Designing a minibinder for the Naegleria signal recognition particle 9 kDa protein

The target is the signal recognition particle 9 kDa protein from Naegleria, or possibly one domain of it: MSATTTKNNNTYKCQSMDEFISKTEALFNQFPNDTRYVMKFSNKKGKMSLKTTNDTYVVKYCTDQASDLQHLEKLNNFVMTVTTSKSKLLENY

The starting minibinder has 85 residues: SEHLNWLIEAEWRRNPYGPGPLFRVTVEKWDDSSGEDLLVERVTYNPGDSPEQRERALALLREADANPKMAKYAEKGRIAIRQAQ

Modelled complex:
């Protein structure tokens, strides 16, 4: 989809939780030492805001859909795993 | 109450100096009963902070549980704090 990228816009707004998870996995896998993930919720806004970024590219998803919360635990578990620095310790295979 | 508003923000990134993540959670409690948004309490927790700071974050998340719109997010925050140990 050529309309998804502009050369001057580093922010990609996902249209689904599945898309956000896929792009988050890609960023952490490609740039593990530079990538961070942020989860934000405010009851006043009534929305959950998710962001994954390596400071060059920013991937965002914002949702008020309760169904998206069922995927959130899986996403957070993946992020905890990849941020724990275990990949360098997998030499014991 | 109806005038209490909550913000939870959690951030994860790889810790280059150790096995655990660089993890930060910020919990804020606001009161708008006066007609203005007034910050009542803000707690920021990072792994490695004192047990007292960790408990302050967990205690504030427990207060957020009283708001039905926050309870499931407060639980996600508590799980993240436990996993970062």
């Amino acid at each position: 989809m050529s309309a998804t990228t502009t050369k001057n816009n580093n922010t990609y707004k996902c249209q689904s939780m599945d898309e956000f998870i896929s792009k988050t996995e890609a960023l952490f896998n490609q740039f593990p030492n530079d990538t961070r993930y942020v989860m934000k919720f405010s009851n006043k806004k009534g929305k959950m805001s998710l962001k994954t970024t390596n400071d060059t590219y920013v991937v965002k998803y914002c949702t008020d859909q309760a169904s998206d919360l069922q995927h959130l635990e899986k996403l957070n578990n993946f992020v905890m795993t990849v941020t724990t620095s275990k990949s360098k310790l997998l030499e014991n295979y | 109450s109806e005038h209490l508003n909550w913000l939870i923000e959690a951030e994860w990134r790889r810790n280059p100096y150790g096995p655990g993540p660089l993890f930060r959670v910020t919990v804020e409690k606001w009161d708008d009963s006066s007609g203005e948004d007034l910050l009542v309490e803000r707690v920021t927790y990072n792994p490695g902070d004192s047990p007292e700071q960790r408990e302050r974050a967990l205690a504030l998340l427990r207060e957020a549980d009283a708001n039905p719109k926050m309870a499931k997010y407060a639980e996600k925050g508590r799980i993240a704090i436990r996993q970062a140990q």

All structures and outcomes here are computed predictions, untested by experiment.

Could you tell me whether I8Y/D37K/Y73I/A80F improves the predicted affinity of the starting binder, our first baseline?

Result: No, predicted affinity drops. The binder's Tyr8 reaches target Met39, and its Phe80 meets target Asn76 and Met80. However, D37K removes a salt bridge to target Lys44, and Y73I gives up target Met48. These losses may outweigh the gains, and the baseline stays.

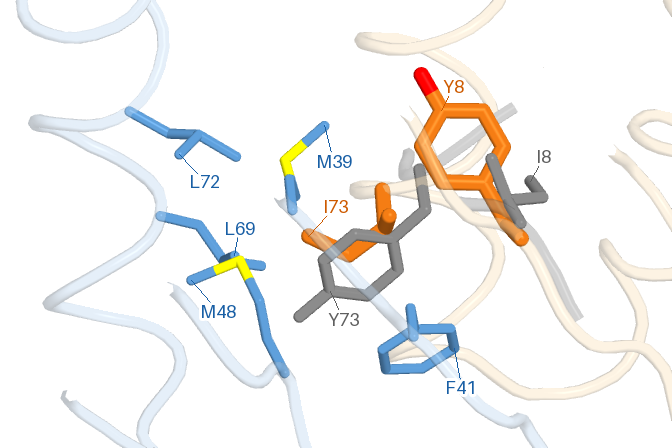
Y73I and I8Y are shown with old side chains in gray, new ones in orange, and target Met39, Phe41, Met48 and Leu69 in blue. Throughout, dashed lines are the polar contacts of just the one model drawn; the discussion ignores those that don't recur across predictions.

Does R13Y/N15L/M70Q/Q83L undermine what the baseline already does well?

Result: Yes, it is predicted to undermine it badly. M70Q trades a hydrophobic contact with target Phe41 for a hydrogen bond to target Asn43, while Q83L forfeits a hydrogen bond to target Asn77. Binder Leu15 finds no steady partner. R13Y removes a positive charge beside target Arg36, but any benefit fails to rescue the design.

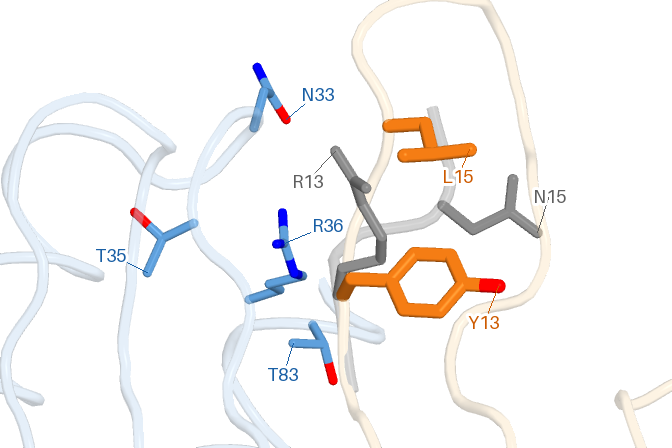
R13Y and N15L appear with target Asn33, Arg36 and Thr83.

Is the R13H/K76Y variant expected to bind less well than the baseline?

Result: Yes, it is expected to bind less well. On the binder's helix, Tyr76 keeps target Leu72 and adds target Met39 and Glu73. Binder His13 stays against target Arg36 without the charge repulsion. Both changes look helpful, so the contacts do not explain the decline.

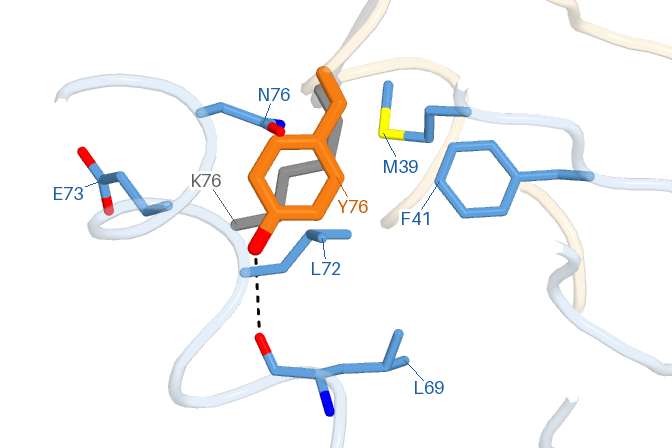
K76Y appears with target Met39, Leu72 and Glu73.

Would you say that Y73N/A84M improves the modelled affinity?

Result: No, modelled affinity falls. Binder Tyr73 spans a hydrophobic patch of target Phe41, Met48 and Leu69, whereas the small, polar asparagine reaches only Phe41. The binder's Lys72 and Lys76 lose contacts too, and its Met84 has no steady partner. Losing the ring is the likelier cause.

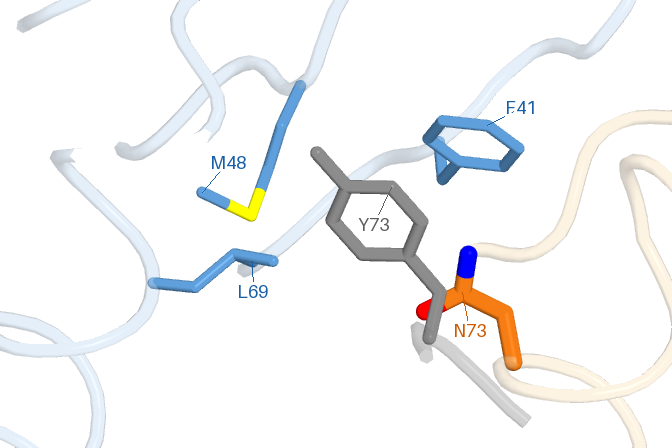
Y73N appears with target Phe41, Met48 and Leu69.

Does L7T/E11Y/M70W/Q83M undercut the baseline's strengths?

Result: Yes, in the prediction it undercuts them. On the binder's strand, E11Y loses the salt bridge to target Arg36 and the contact with target Val38, while L7T lets go of target Lys40. Binder Trp70 misses target Phe41, and binder Met83 cannot keep the hydrogen bond to target Asn77. Any of these could contribute.

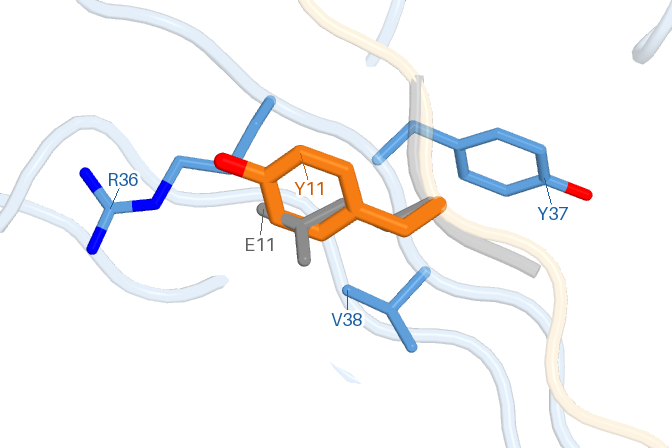
E11Y appears with target Arg36, Tyr37 and Val38.

Is the N5L/P19N variant predicted to bind less well than the baseline?

Result: No, it is predicted to bind about as well, and the baseline stays. Binder Leu5 still lies against target Lys44 but loses a hydrogen bond to target Asn43, which the backbone of binder Leu4 now engages. P19N changes a position at the fringe. Binder Tyr73 also loses target Met48, so that loss need not be costly.

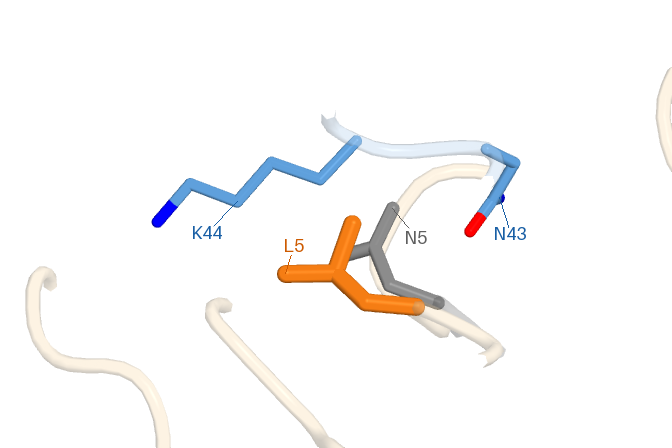
N5L appears with target Asn43 and Lys44.

Can you tell whether A10I/R14Y improves the computed affinity?

Result: Yes, computed affinity improves, and this design becomes the baseline. Binder Ile10 keeps the backbone hydrogen bond to target Met39 and adds side-chain contact with it, as suits a branched, hydrophobic residue in a strand. In the following loop, binder Tyr14 rests against target Asn33 and Thr83, giving up arginine's hydrogen bond to the former. The close approach of like charges between binder Arg13 and target Arg36 also disappears. Either mutation, or both, may be responsible.

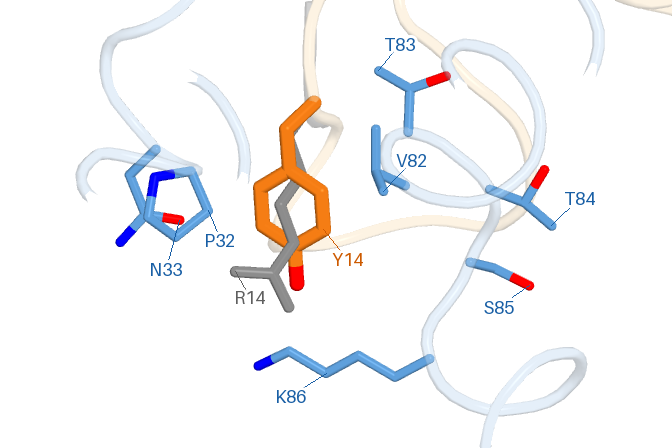
R14Y appears with target Asn33, Thr83 and Ser85.

Does N5G/P19D/G20R/Y73F undermine what this new baseline does well?

Result: No, it is predicted to keep pace, and is not adopted. Binder Phe73 holds target Met39 and Phe41 and adds target Met48, suggesting that tyrosine's hydroxyl is dispensable. The binder's Gly5, Asp19 and Arg20 only graze the target.

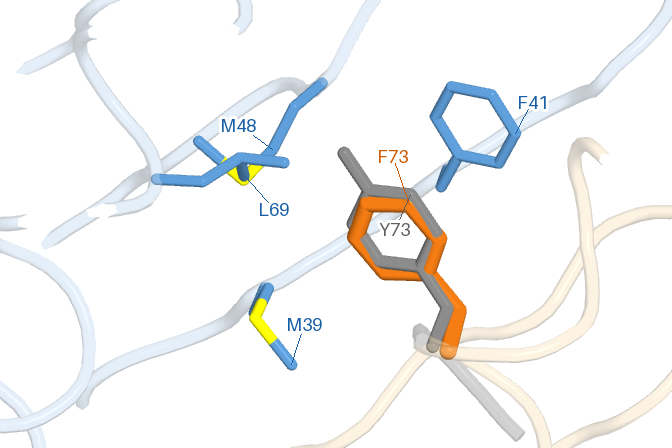
Y73F appears with target Met39, Phe41 and Met48.

Is the E9R/K76M variant modelled to bind less well than the baseline?

Result: No, modelled binding is about the same, so the baseline stands. Binder Arg9 keeps target Val38 but leaves the similarly charged target Lys40, while binder Met76 adds a hydrophobic contact with target Leu72. The effects may be small, or they may cancel.

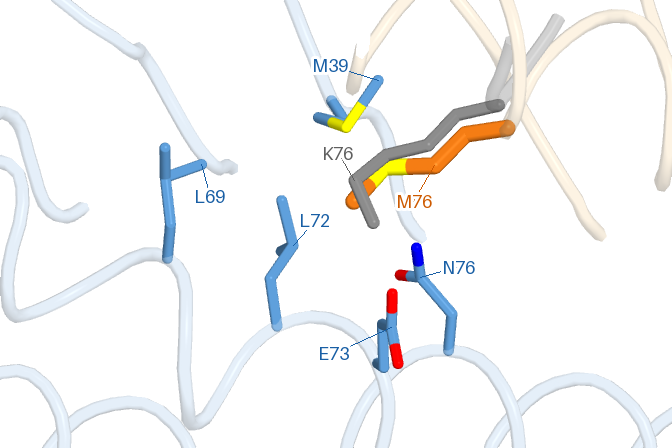
K76M appears with target Met39, Leu69 and Leu72.

Could you say whether E9N/Y14W/D32K/D37S improves the predicted affinity?

Result: No, predicted affinity drops. Binder Asn9 largely withdraws from target Val38 and Lys40, and D37S removes the salt bridge to target Lys44. Binder Trp14 has the same partners as tyrosine. Stripping acidic residues from around these target lysines plausibly hurts.

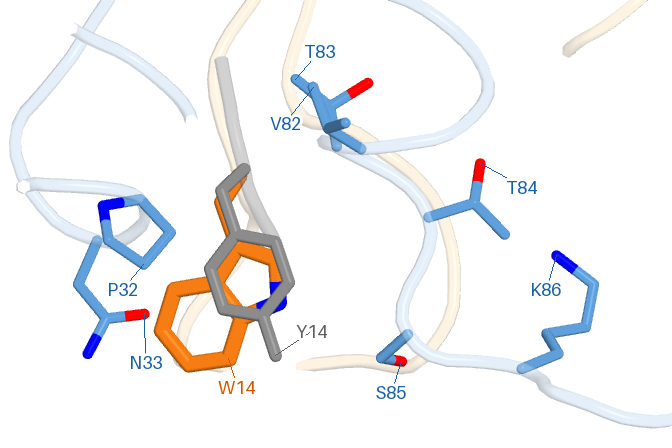
Y14W appears with target Pro32, Asn33 and Thr83.

Does W12L/R13Q erode what the baseline achieves?

Result: No, it keeps pace in the prediction, without replacing the baseline. Binder Leu12 retains the backbone hydrogen bond to target Tyr37. Its side chain leaves target Tyr37 and Met39 but touches target Val79 and Met80, so a smaller hydrophobic residue seems workable. Binder Gln13 lies against target Arg36, as arginine does.

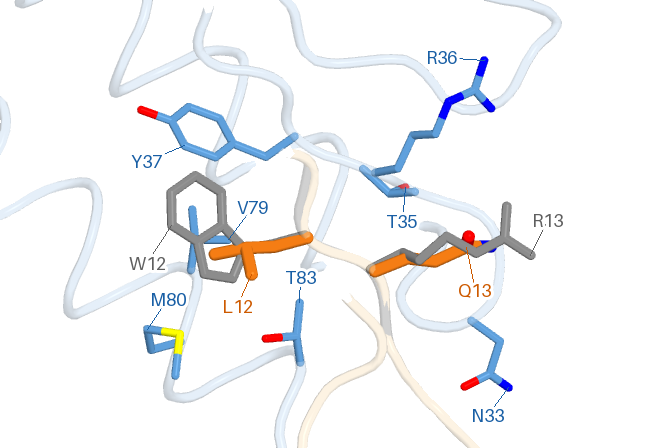
W12L and R13Q appear with target Arg36, Tyr37, Val79 and Met80.

Is the W6Y/Y14A/G20P/D37F variant expected to bind less well than the baseline?

Result: No, it is expected to bind about as well, and the baseline stays. Binder Tyr6 preserves the backbone hydrogen bonding to target Asn43, and binder Pro20 makes no steady contact. Y14A sheds most contact with target Asn33 and Thr83, and D37F loses the bridge to target Lys44. Neither interaction appears essential, though new contacts, such as binder Ile8 with target Phe41, may compensate.

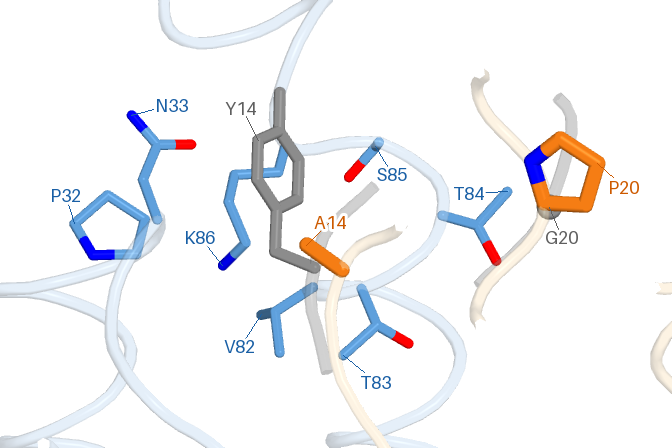
Y14A and G20P appear with target Pro32, Asn33 and Thr83.

Would you expect W6E/E9R to improve the modelled affinity?

Result: No, modelled affinity falls. Binder Glu6 keeps the backbone bonding to target Asn43, binder Arg9 again leaves target Lys40, and binder Arg13 brings its charge back near target Arg36. Because E9R is tolerated alongside K76M, suspicion falls on W6E, although its own contacts do not show why.

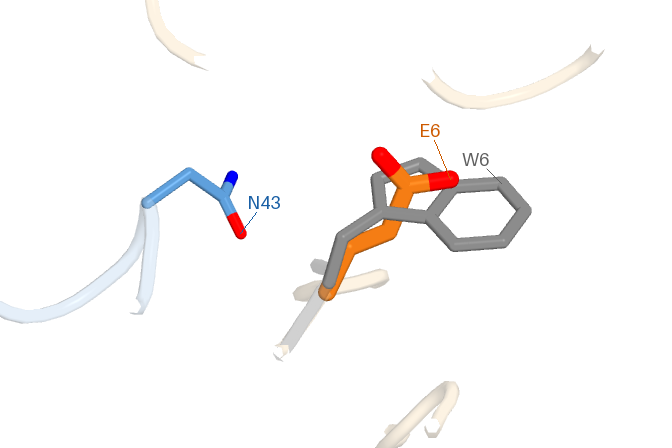
W6E appears with target Asn43.

Does L4E/N5D/E9D/Q83N undermine the baseline's strengths?

Result: Yes, it is predicted to undermine them severely. Binder Asp9 gains a salt bridge to target Lys40 but loses target Val38. Target Asn43 loses a hydrogen bond from binder position 5 and gains one from the backbone of binder Glu4, while binder Asn83 remains marginal. These modest exchanges do not account for so large a decline.

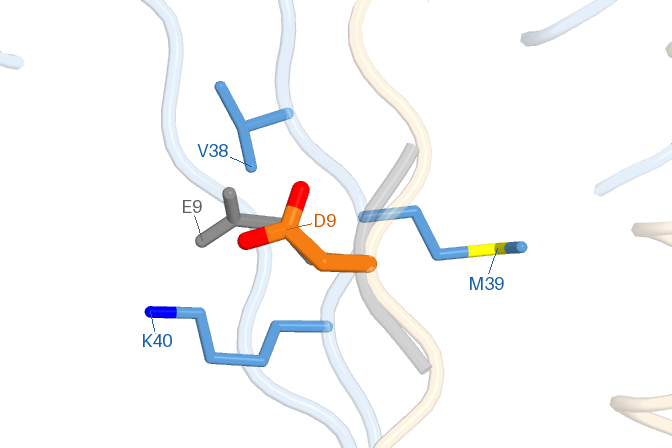
E9D appears with target Val38, Met39 and Lys40.

Is the E9L/W12F/R13T/Y14W variant predicted to bind less well than the baseline?

Result: Yes, predicted binding is far weaker. Each mutated residue keeps its target partners, but binder Glu11 loses its salt bridge to target Arg36, and binder Lys76 leaves target Met39. Changing the neighbours of binder Glu11 may disturb a useful charge pair, though no mutation can be singled out.

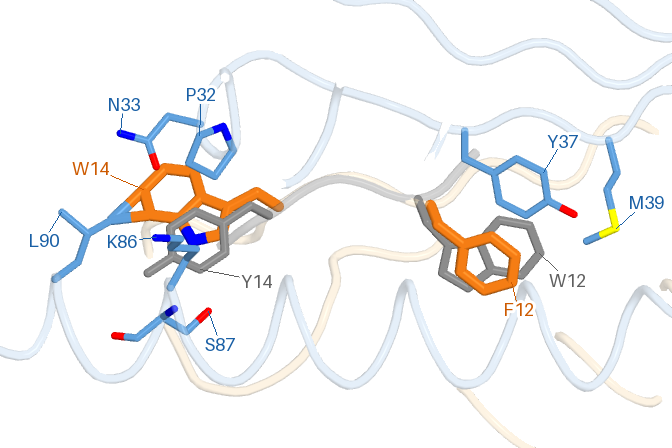
W12F and Y14W appear with target Asn33, Tyr37 and Met39.

Can you judge whether I8W/I10Y/W12Y/R13Q improves the computed affinity?

Result: No, computed affinity drops sharply. The binder's Trp8 and Tyr10 both reach target Phe41, its Tyr12 swaps target Met39 for Met80, and its Gln13 stays by target Arg36. Backbone pairing survives, but binder Lys76 loses target Met39 and binder Asn5 loses its hydrogen bond to target Asn43. Large rings may crowd the middle of the strand.

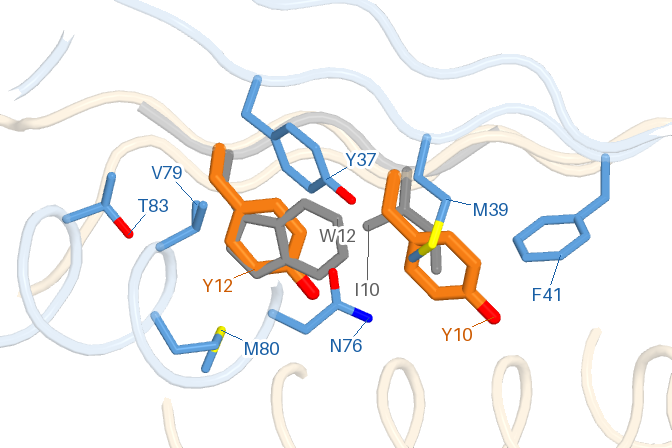
W12Y and I10Y appear with target Tyr37, Met39, Phe41 and Met80.

Does W6N/I8M/E11V/G20S undercut what the baseline does well?

Result: Yes, the predicted setback is large. Binder Val11 still touches target Arg36 and Val38 but cannot form the salt bridge, and the binder's Asn6 and Asn5 lose some hydrogen bonding to target Asn43. The contacts of binder Met8 and Ser20 change little. The lost polar interactions are plausible causes.

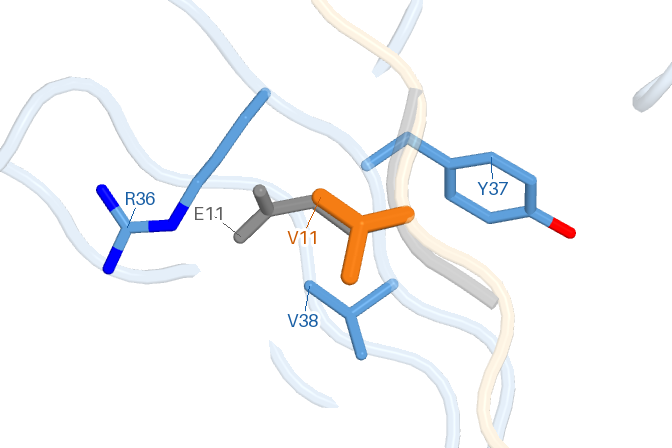
E11V appears with target Arg36, Tyr37 and Val38.

Is the W6Q/I10F variant modelled to bind less well than the baseline?

Result: Yes, modelled binding is weaker. The binder's Gln6 and Phe10 keep their respective contacts with target Asn43 and Met39, but its Lys76 again loses target Met39. Extra bulk at binder position 10 and a missing ring at position 6 both echo earlier setbacks, and this design cannot separate them.

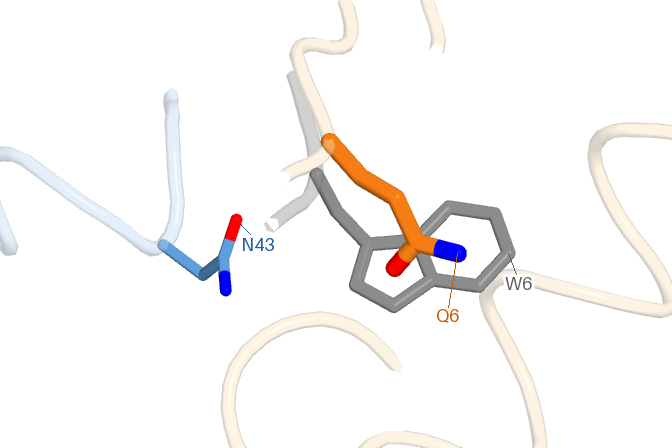
W6Q appears with target Asn43.

Could you tell me whether W6Y/Y73F/E75I/K76A improves the predicted affinity?

Result: Yes, predicted affinity improves, and this design becomes the baseline. Binder Phe73 leaves target Met39 and settles among target Phe41, Ser42, Gly46, Lys47, Met48 and Leu69. Binder Ile75 meets target Leu72, where glutamate has no steady contact, and binder Ala76 fits against target Met39 and Phe41. Binder Tyr6 adds a backbone hydrogen bond to target Ser42. Since W6Y and Y73F each appear in neutral designs, replacing the charged helix residues may be what lets the binder nestle against this hydrophobic surface, though no variant isolates that effect.

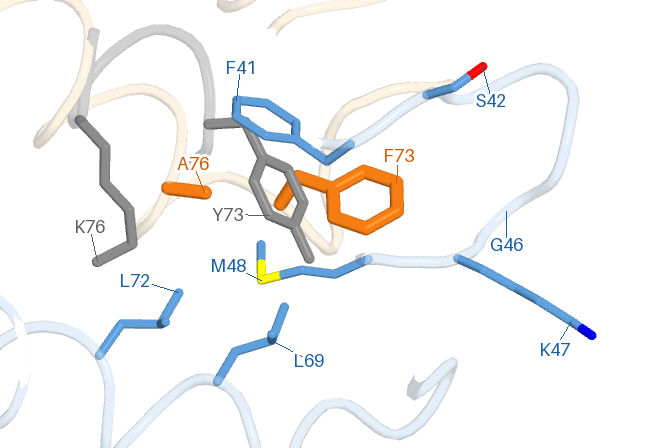
Y73F and K76A appear with target Phe41, Gly46, Met48 and Leu69, with the old binder laid onto the new pose.

The best design overall carries W6Y/A10I/R14Y/Y73F/E75I/K76A. It is predicted to be far better than the start, and its interface is modelled with confidence. Its sequence is: SEHLNYLIEIEWRYNPYGPGPLFRVTVEKWDDSSGEDLLVERVTYNPGDSPEQRERALALLREADANPKMAKFAIAGRIAIRQAQ

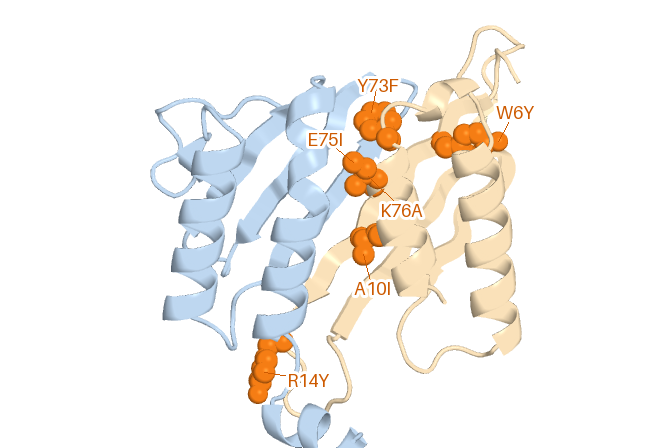
The whole final complex shows the target in pale blue and the binder in pale orange, with side chains that differ from the start as orange spheres.

The predictions favor a binder strand whose positions 6, 8, 10 and 12 pair, backbone to backbone, with target Asn43, Phe41, Met39 and Tyr37. Along that binder strand they favor tyrosine or tryptophan at 6, isoleucine at 8 and 10, and tryptophan or leucine at 12 against target Val79. Glutamate at binder position 11 supplies a salt bridge to target Arg36, and every design that loses it fares worse.

They also favor nonpolar cover for target Met39, Phe41, Met48, Leu69 and Leu72, which the binder provides with methionine at 70, an aromatic ring at 73, isoleucine at 75 and a small alanine at 76. Binder Tyr14 and the salt bridge to target Lys44 seem more negotiable.

On the binder, the predictions argue against large rings at 8 and 10, nonaromatic residues at 6 and 73, and replacing Glu11. Because every design changes several residues together, these preferences are inferences from combinations.